# Stepwise substitutions in a minibinder against isopentenyl-diphosphate delta-isomerase

The target is isopentenyl-diphosphate delta-isomerase from Bacteria candidate phyla.

Target sequence: MSEQIVIVNEQDEIVGLEAKARCHLGDGILHRAITIFIFNDQGEILLTRRSAPKMLWPNFWDTSCSTHVHQTETYEQAGERRLKEELGFSCKLEFISKFQYQVKYKDIGSENEICTLLMGHYDGNINPNPSEVSDCKWVSVQQLAGEINNVDITPWLKIAFEEYLAHITEPNKAGM

Starting binder sequence: MSKLERHVRRLRRRFGLTKPGIDLNRPQSTMEEDYRAFILPDPSTGTATVVIVDRRTRDMHVETLSADTPENQ

All structures and binding outcomes here are computer predictions, not measurements.

## Step 1: F38M

The F38M variant's predicted affinity is lower than that of the starting design. F38, on the binder's second strand, rests against E162, L165 and A166 in a target helix. Methionine keeps L165 and A166 but loses E162, and a new salt bridge from binder R36 to E162 does not make up the difference. A flexible chain probably covers this patch less well than a broad, rigid ring.

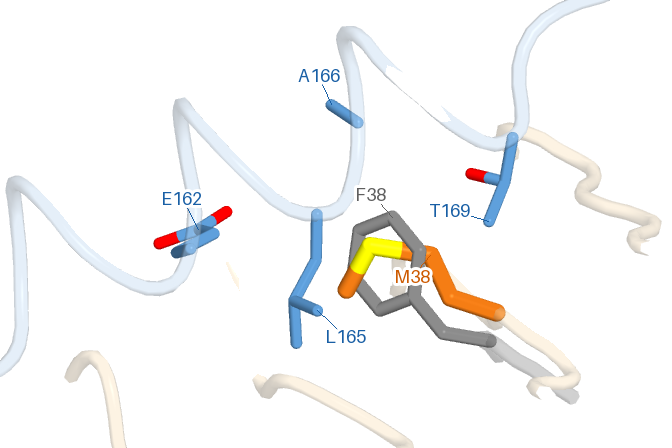
F38M beside target E162, L165, A166 and T169, with the old side chain in gray, the new one in orange and target residues in blue. Here and below, any dashes link polar atoms that lie close in one sampled model; the text follows the consensus of the predictions, so the two can differ.

## Step 2: R58F

R58F, set against the starting design, gives a weaker predicted binder. On the fourth strand, R58 lies against target I159 and forms a salt bridge with target E162. Phenylalanine only grazes the target's K158 and E162. The ring cannot pair with a carboxylate and finds little to lie against, which likely explains the drop.

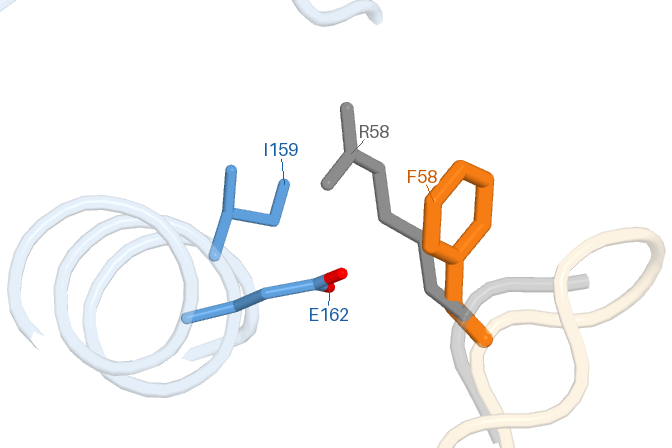
R58F with target I159 and E162.

## Step 3: L40I

In silico, the L40I variant's affinity is on par with the best design so far, still the starting one. L40, on the second strand, touches target L165, and isoleucine does the same. This hydrophobic contact seems indifferent to where the side chain branches. Like the other ties to come, it is not carried forward.

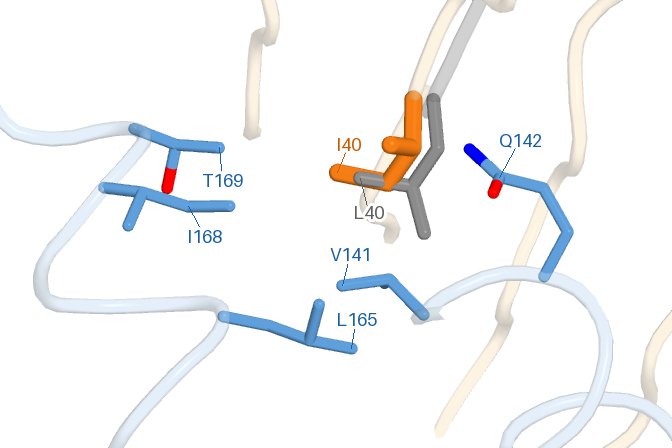
L40I with target V141, Q142, L165, I168 and T169.

## Step 4: L40F

L40F versus the best design so far: about equivalent in predicted binding. The larger ring keeps target L165 and also reaches I168 and T169. Elsewhere, binder R36 pairs with target E162, D59 meets target N149, and V51 shifts from target L165 to A145. Meanwhile binder S29 and V53 stop pressing against target T169 and E162, respectively. The extra bulk apparently redistributes contacts without a net benefit.

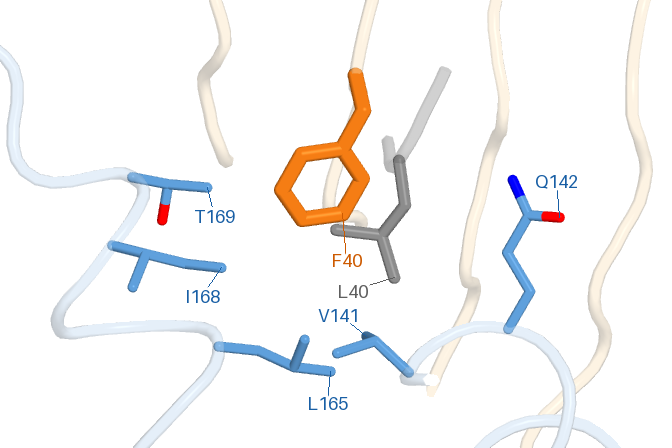
L40F with target V141, Q142, L165, I168 and T169.

## Step 5: M60E

Once M60E is made, the modelled interaction with the target is undermined. M60, on the fourth strand, nestles against the target's I148, K158 and E162 and makes a backbone hydrogen bond to N149, in a target loop. Glutamate keeps these contacts but brings a negative charge close to that of E162. Binder F38 and V53 also lose touch with E162, and binder V51 with target L165. Repulsion between the carboxylates is a plausible cause.

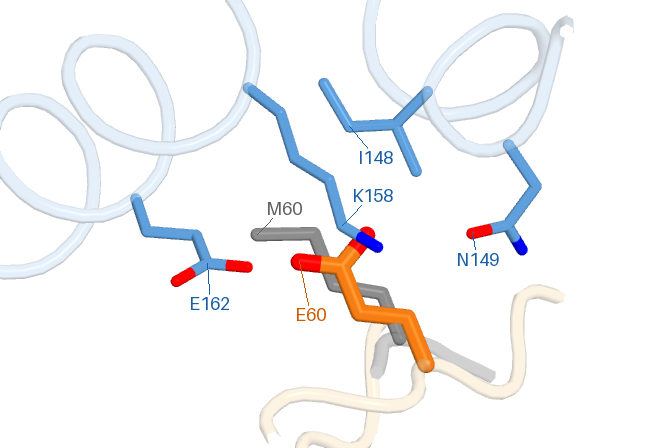
M60E with target I148, N149, K158 and E162.

## Step 6: Q28R

The Q28R variant's predicted affinity is about the same as that of the best design so far. Q28, on the first strand, only brushes target T169, and arginine brushes T169 and M176. Binder R26 gains a hydrogen bond to the backbone of target A174, while binder R58 loses its salt bridge to target E162. These changes may offset each other, and position 28 stays peripheral.

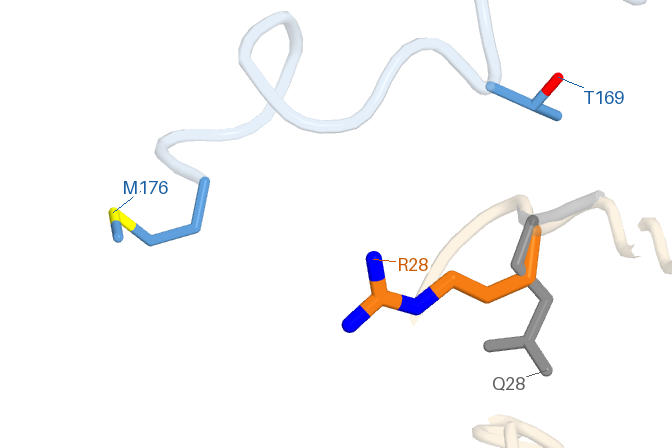
Q28R with target T169 and M176.

## Step 7: V62I

V62I, set against the best design so far, is predicted to bind about equally well. V62, on the fourth strand, sits against A145 in a target helix, and the longer isoleucine also reaches Q142. Binder P27, R36 and L40 gain contacts with target T169, E162 and I168, respectively, while binder S29, V53 and M60 lose packing against T169, E162 and K158. There appears to be room for another methyl group, but no reward for it.

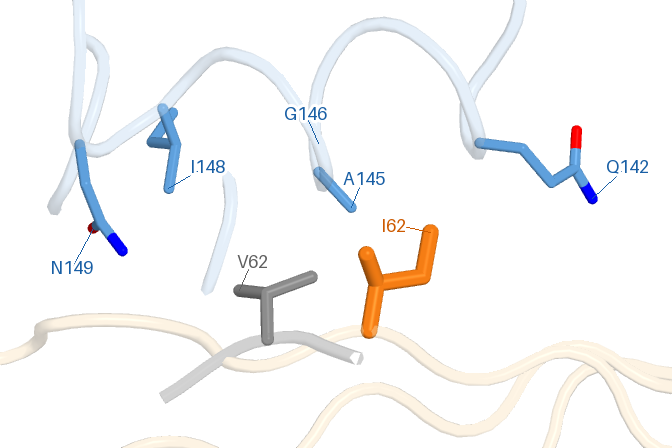
V62I with target Q142, A145, G146, I148 and N149.

## Step 8: M60D

In silico, the M60D variant's affinity falls far below that of the best design so far. Aspartate retains the contact with target I148 and the backbone hydrogen bond to N149, and it even forms a salt bridge with target K158. Binder R58 adds a backbone hydrogen bond to K158 too.

However, aspartate no longer lies snugly along K158 and E162, its charge sits near that of E162, and binder F38 loses E162 as well. Both acids tried here thus put like charges together. The shorter one probably fares worse because it also gives up more of methionine's nonpolar surface.

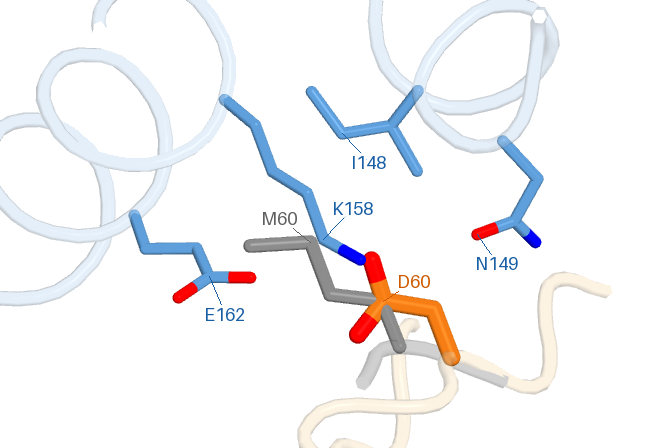
M60D with target I148, N149, K158 and E162.

## Step 9: T30V

T30V versus the best design so far: stronger in predicted binding. Neither threonine nor valine at this first-strand position has a steady contact with the target. Around it, binder P27 gains target T169, R36 forms a salt bridge with target E162, and L40 moves from target L165 to I168. Binder S29 loses its hydrogen bond and packing with T169.

Similar shifts accompanied V62I without a gain, so the contacts do not explain this result. Valine favors strands and may steady the binder's own fold. T30V is carried forward.

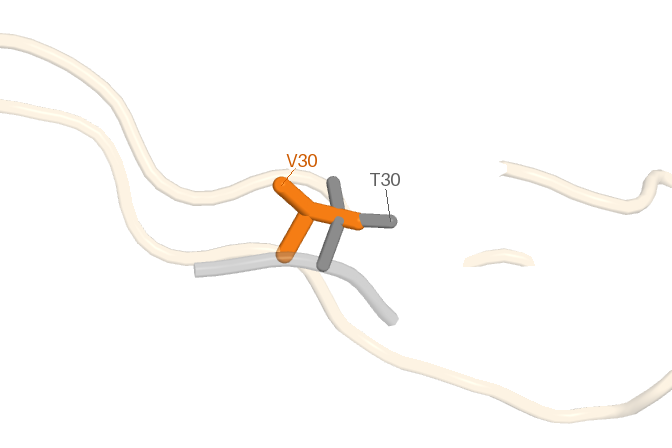
T30V, with no target residue close enough to be drawn.

## Step 10: R9Q

Once R9Q is made, the modelled interaction stays about as strong as in the best design so far, now the T30V variant. Position 9, in the binder's first helix, has no steady target contact with either side chain. A hydrogen bond from binder T64 to target Q142 disappears, but neither that bond nor the charge of R9 seems to matter much.

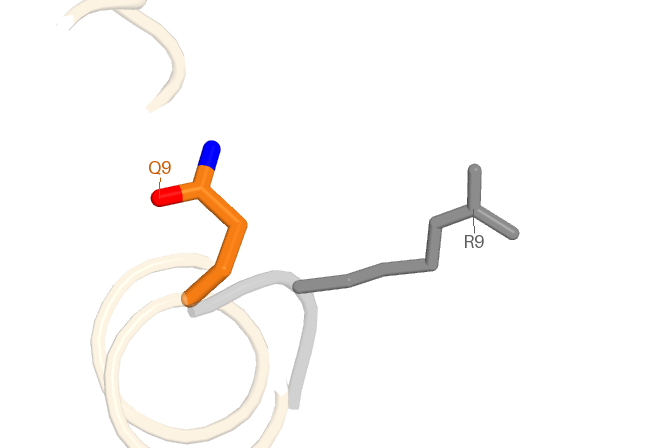
R9Q, with no target residue near enough to show.

## Step 11: R36Q

The R36Q variant's predicted affinity is lower than that of the best design so far. In that design R36, on the second strand, forms a salt bridge with target E162, whereas the shorter, neutral glutamine has no lasting hold on the target. Binder L40 regains target L165 and M60 trades target A145 for E162, while binder R58 and D59 lose target I159 and N149, respectively. Removing a positive charge beside E162 is the likeliest cost.

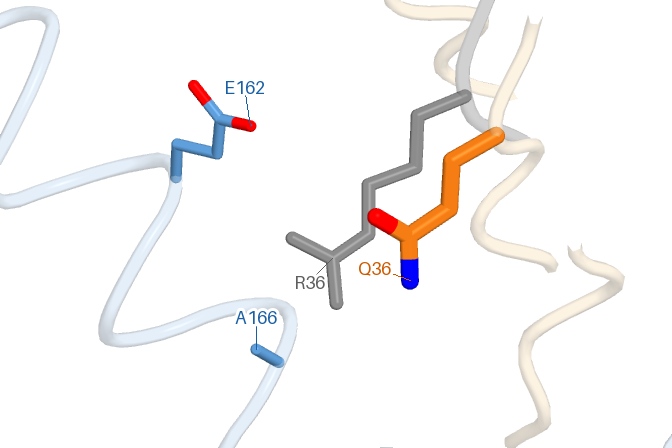
R36Q with target E162 and A166.

## Step 12: R58A

R58A, set against the best design so far, yields a weaker binder in the predictions. Here R58 lies along target K158 and I159 and pairs with target E162. Alanine makes only faint contact with the target's N149 and K158. Since both a large and a small nonpolar replacement do worse, arginine's combination of reach and charge appears to be what counts.

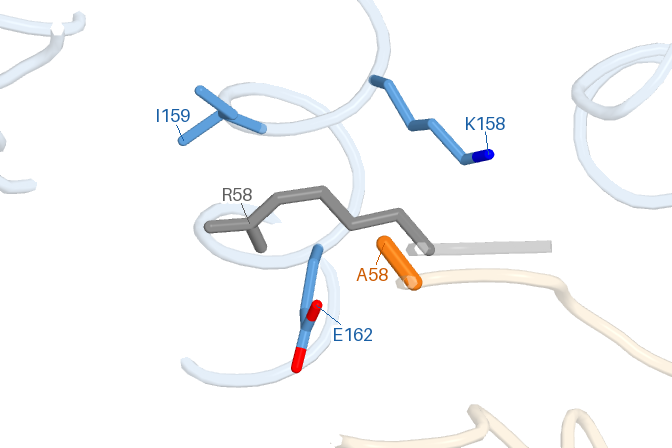
R58A with target K158, I159 and E162.

## Step 13: S29E

In silico, the S29E variant's affinity is level with the best design so far. Since T30V, this first-strand serine has only skimmed target T169, and glutamate skims A166 and T169. An acid is tolerated here, unlike at position 60, probably because it stays at the rim of the interface.

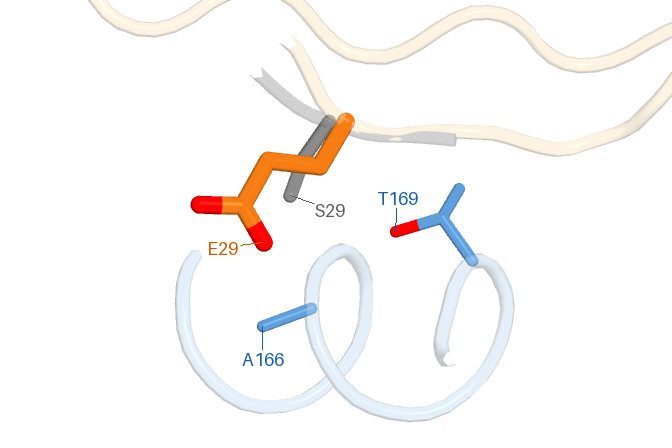
S29E with target A166 and T169.

## Step 14: F38Q

F38Q versus the best design so far: far weaker in predicted binding. F38 now spans target E162, L165, A166 and T169. With glutamine, the binder cannot be placed reliably on the target, so there are no new contacts to interpret. Together with F38M, this suggests that the site needs a nonpolar side chain, and that a broad ring serves better than a flexible chain.

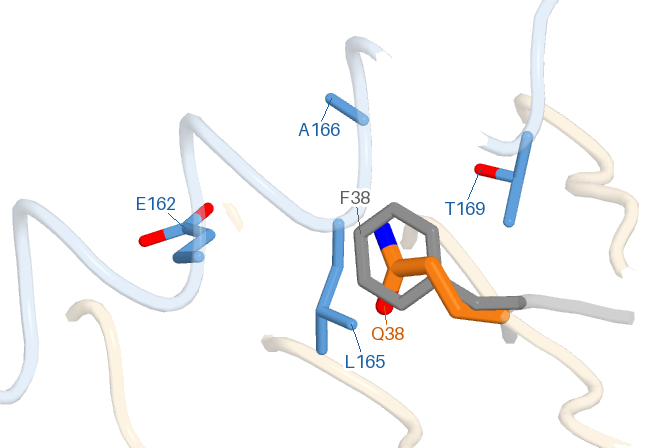
F38Q with target E162, L165, A166 and T169.

## Step 15: P27L

Once P27L is made, the modelled interaction is strengthened relative to the best design so far. P27, in a binder loop, touches target T169, and leucine covers both I168 and T169. Binder S29 recovers its hydrogen bond to T169, L40 returns from I168 to target L165, and V51 loses target A145. Binder R36 swaps its salt bridge with target E162 for contact with A166.

Wider nonpolar coverage of this end of the target helix may account for the gain. P27L is carried forward alongside T30V.

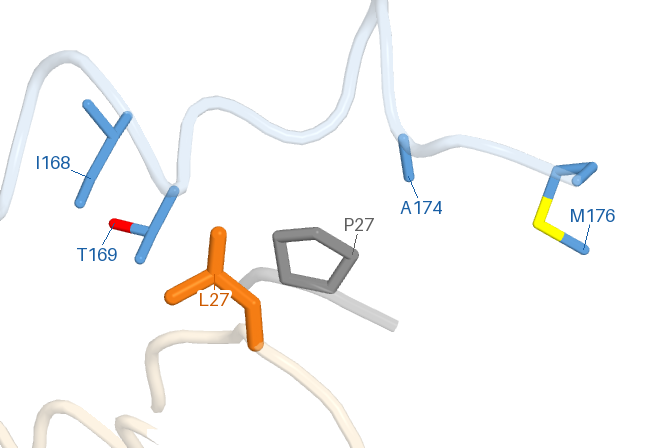
P27L with target I168, T169, A174 and M176.

## Step 16: R12L, L27P and S44A

With R12L, L27P and S44A together, predicted affinity is higher than that of the best design so far. L27P undoes the previous step, and the restored proline keeps target I168 but not T169. Position 12, in the first helix, and position 44, in a loop, have no steady target contact before or after. Binder F38 regains target T169, and R58 regains its salt bridge with target E162.

Those recovered contacts may help, but no single substitution can be credited, and the result does not show that proline beats leucine. All three changes are carried forward.

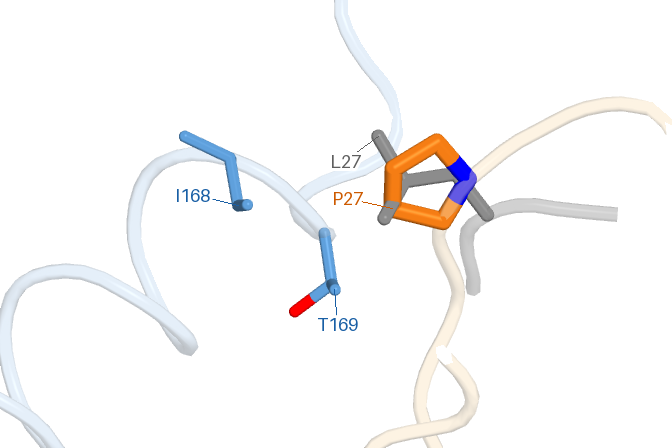
L27P with target I168 and T169.

## Step 17: K3R, H7N and M31L

K3R, H7N and M31L together give a predicted binder about equivalent to the best design so far. Positions 3 and 7 lie in the first helix and position 31 on the first strand. None engages the target steadily with either side chain, which fits the unchanged outcome. They are not kept.

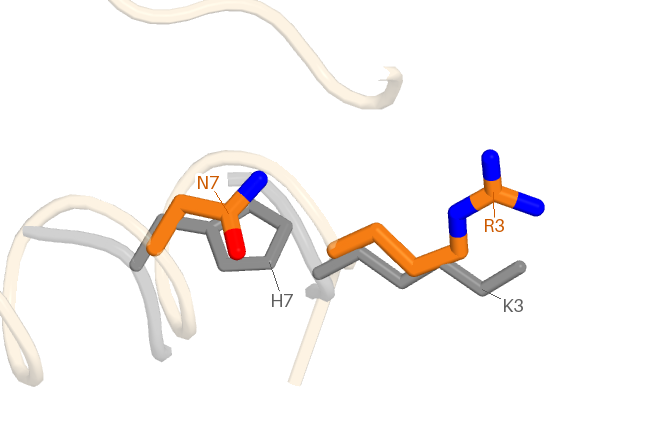
K3R and H7N, with no target residue close enough to be drawn.

## The final design

The best design overall comes from step 16 and differs from the start by R12L, T30V and S44A.

Final binder sequence: MSKLERHVRRLLRRFGLTKPGIDLNRPQSVMEEDYRAFILPDPATGTATVVIVDRRTRDMHVETLSADTPENQ

It is predicted to bind far better than the starting design, with a confidently modelled interface. None of the retained substitutions has a steady target contact, so their benefit is presumably indirect.

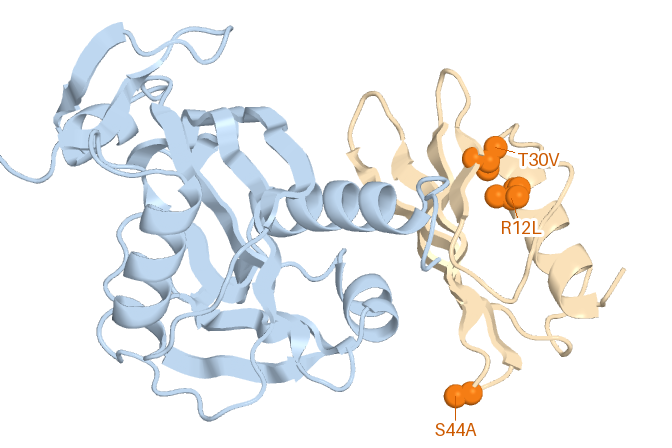
The whole final complex, with the target in pale blue, the binder in pale orange and the side chains that differ from the start as orange spheres.

## What this target wants from a binder

The predictions favor a largely nonpolar sheet laid against the target's helices. Binder position 38 does best with an aromatic ring over target E162, L165, A166 and T169. Position 60 suits an uncharged methionine against target I148, K158 and E162, with its backbone bonded to N149. Positions 40 and 62, facing target L165 and A145, accept some variation among hydrophobic side chains, though added bulk brings no gain.

Around this core, the predictions favor arginine at binder positions 58 and 36, near target E162, even though their salt bridges come and go and only that of R58 appears in the final design. Proline or leucine at position 27 covers target I168, and valine is preferred to threonine at position 30. The changes to avoid are acids at position 60, a polar or more flexible replacement for F38, and the loss of either arginine.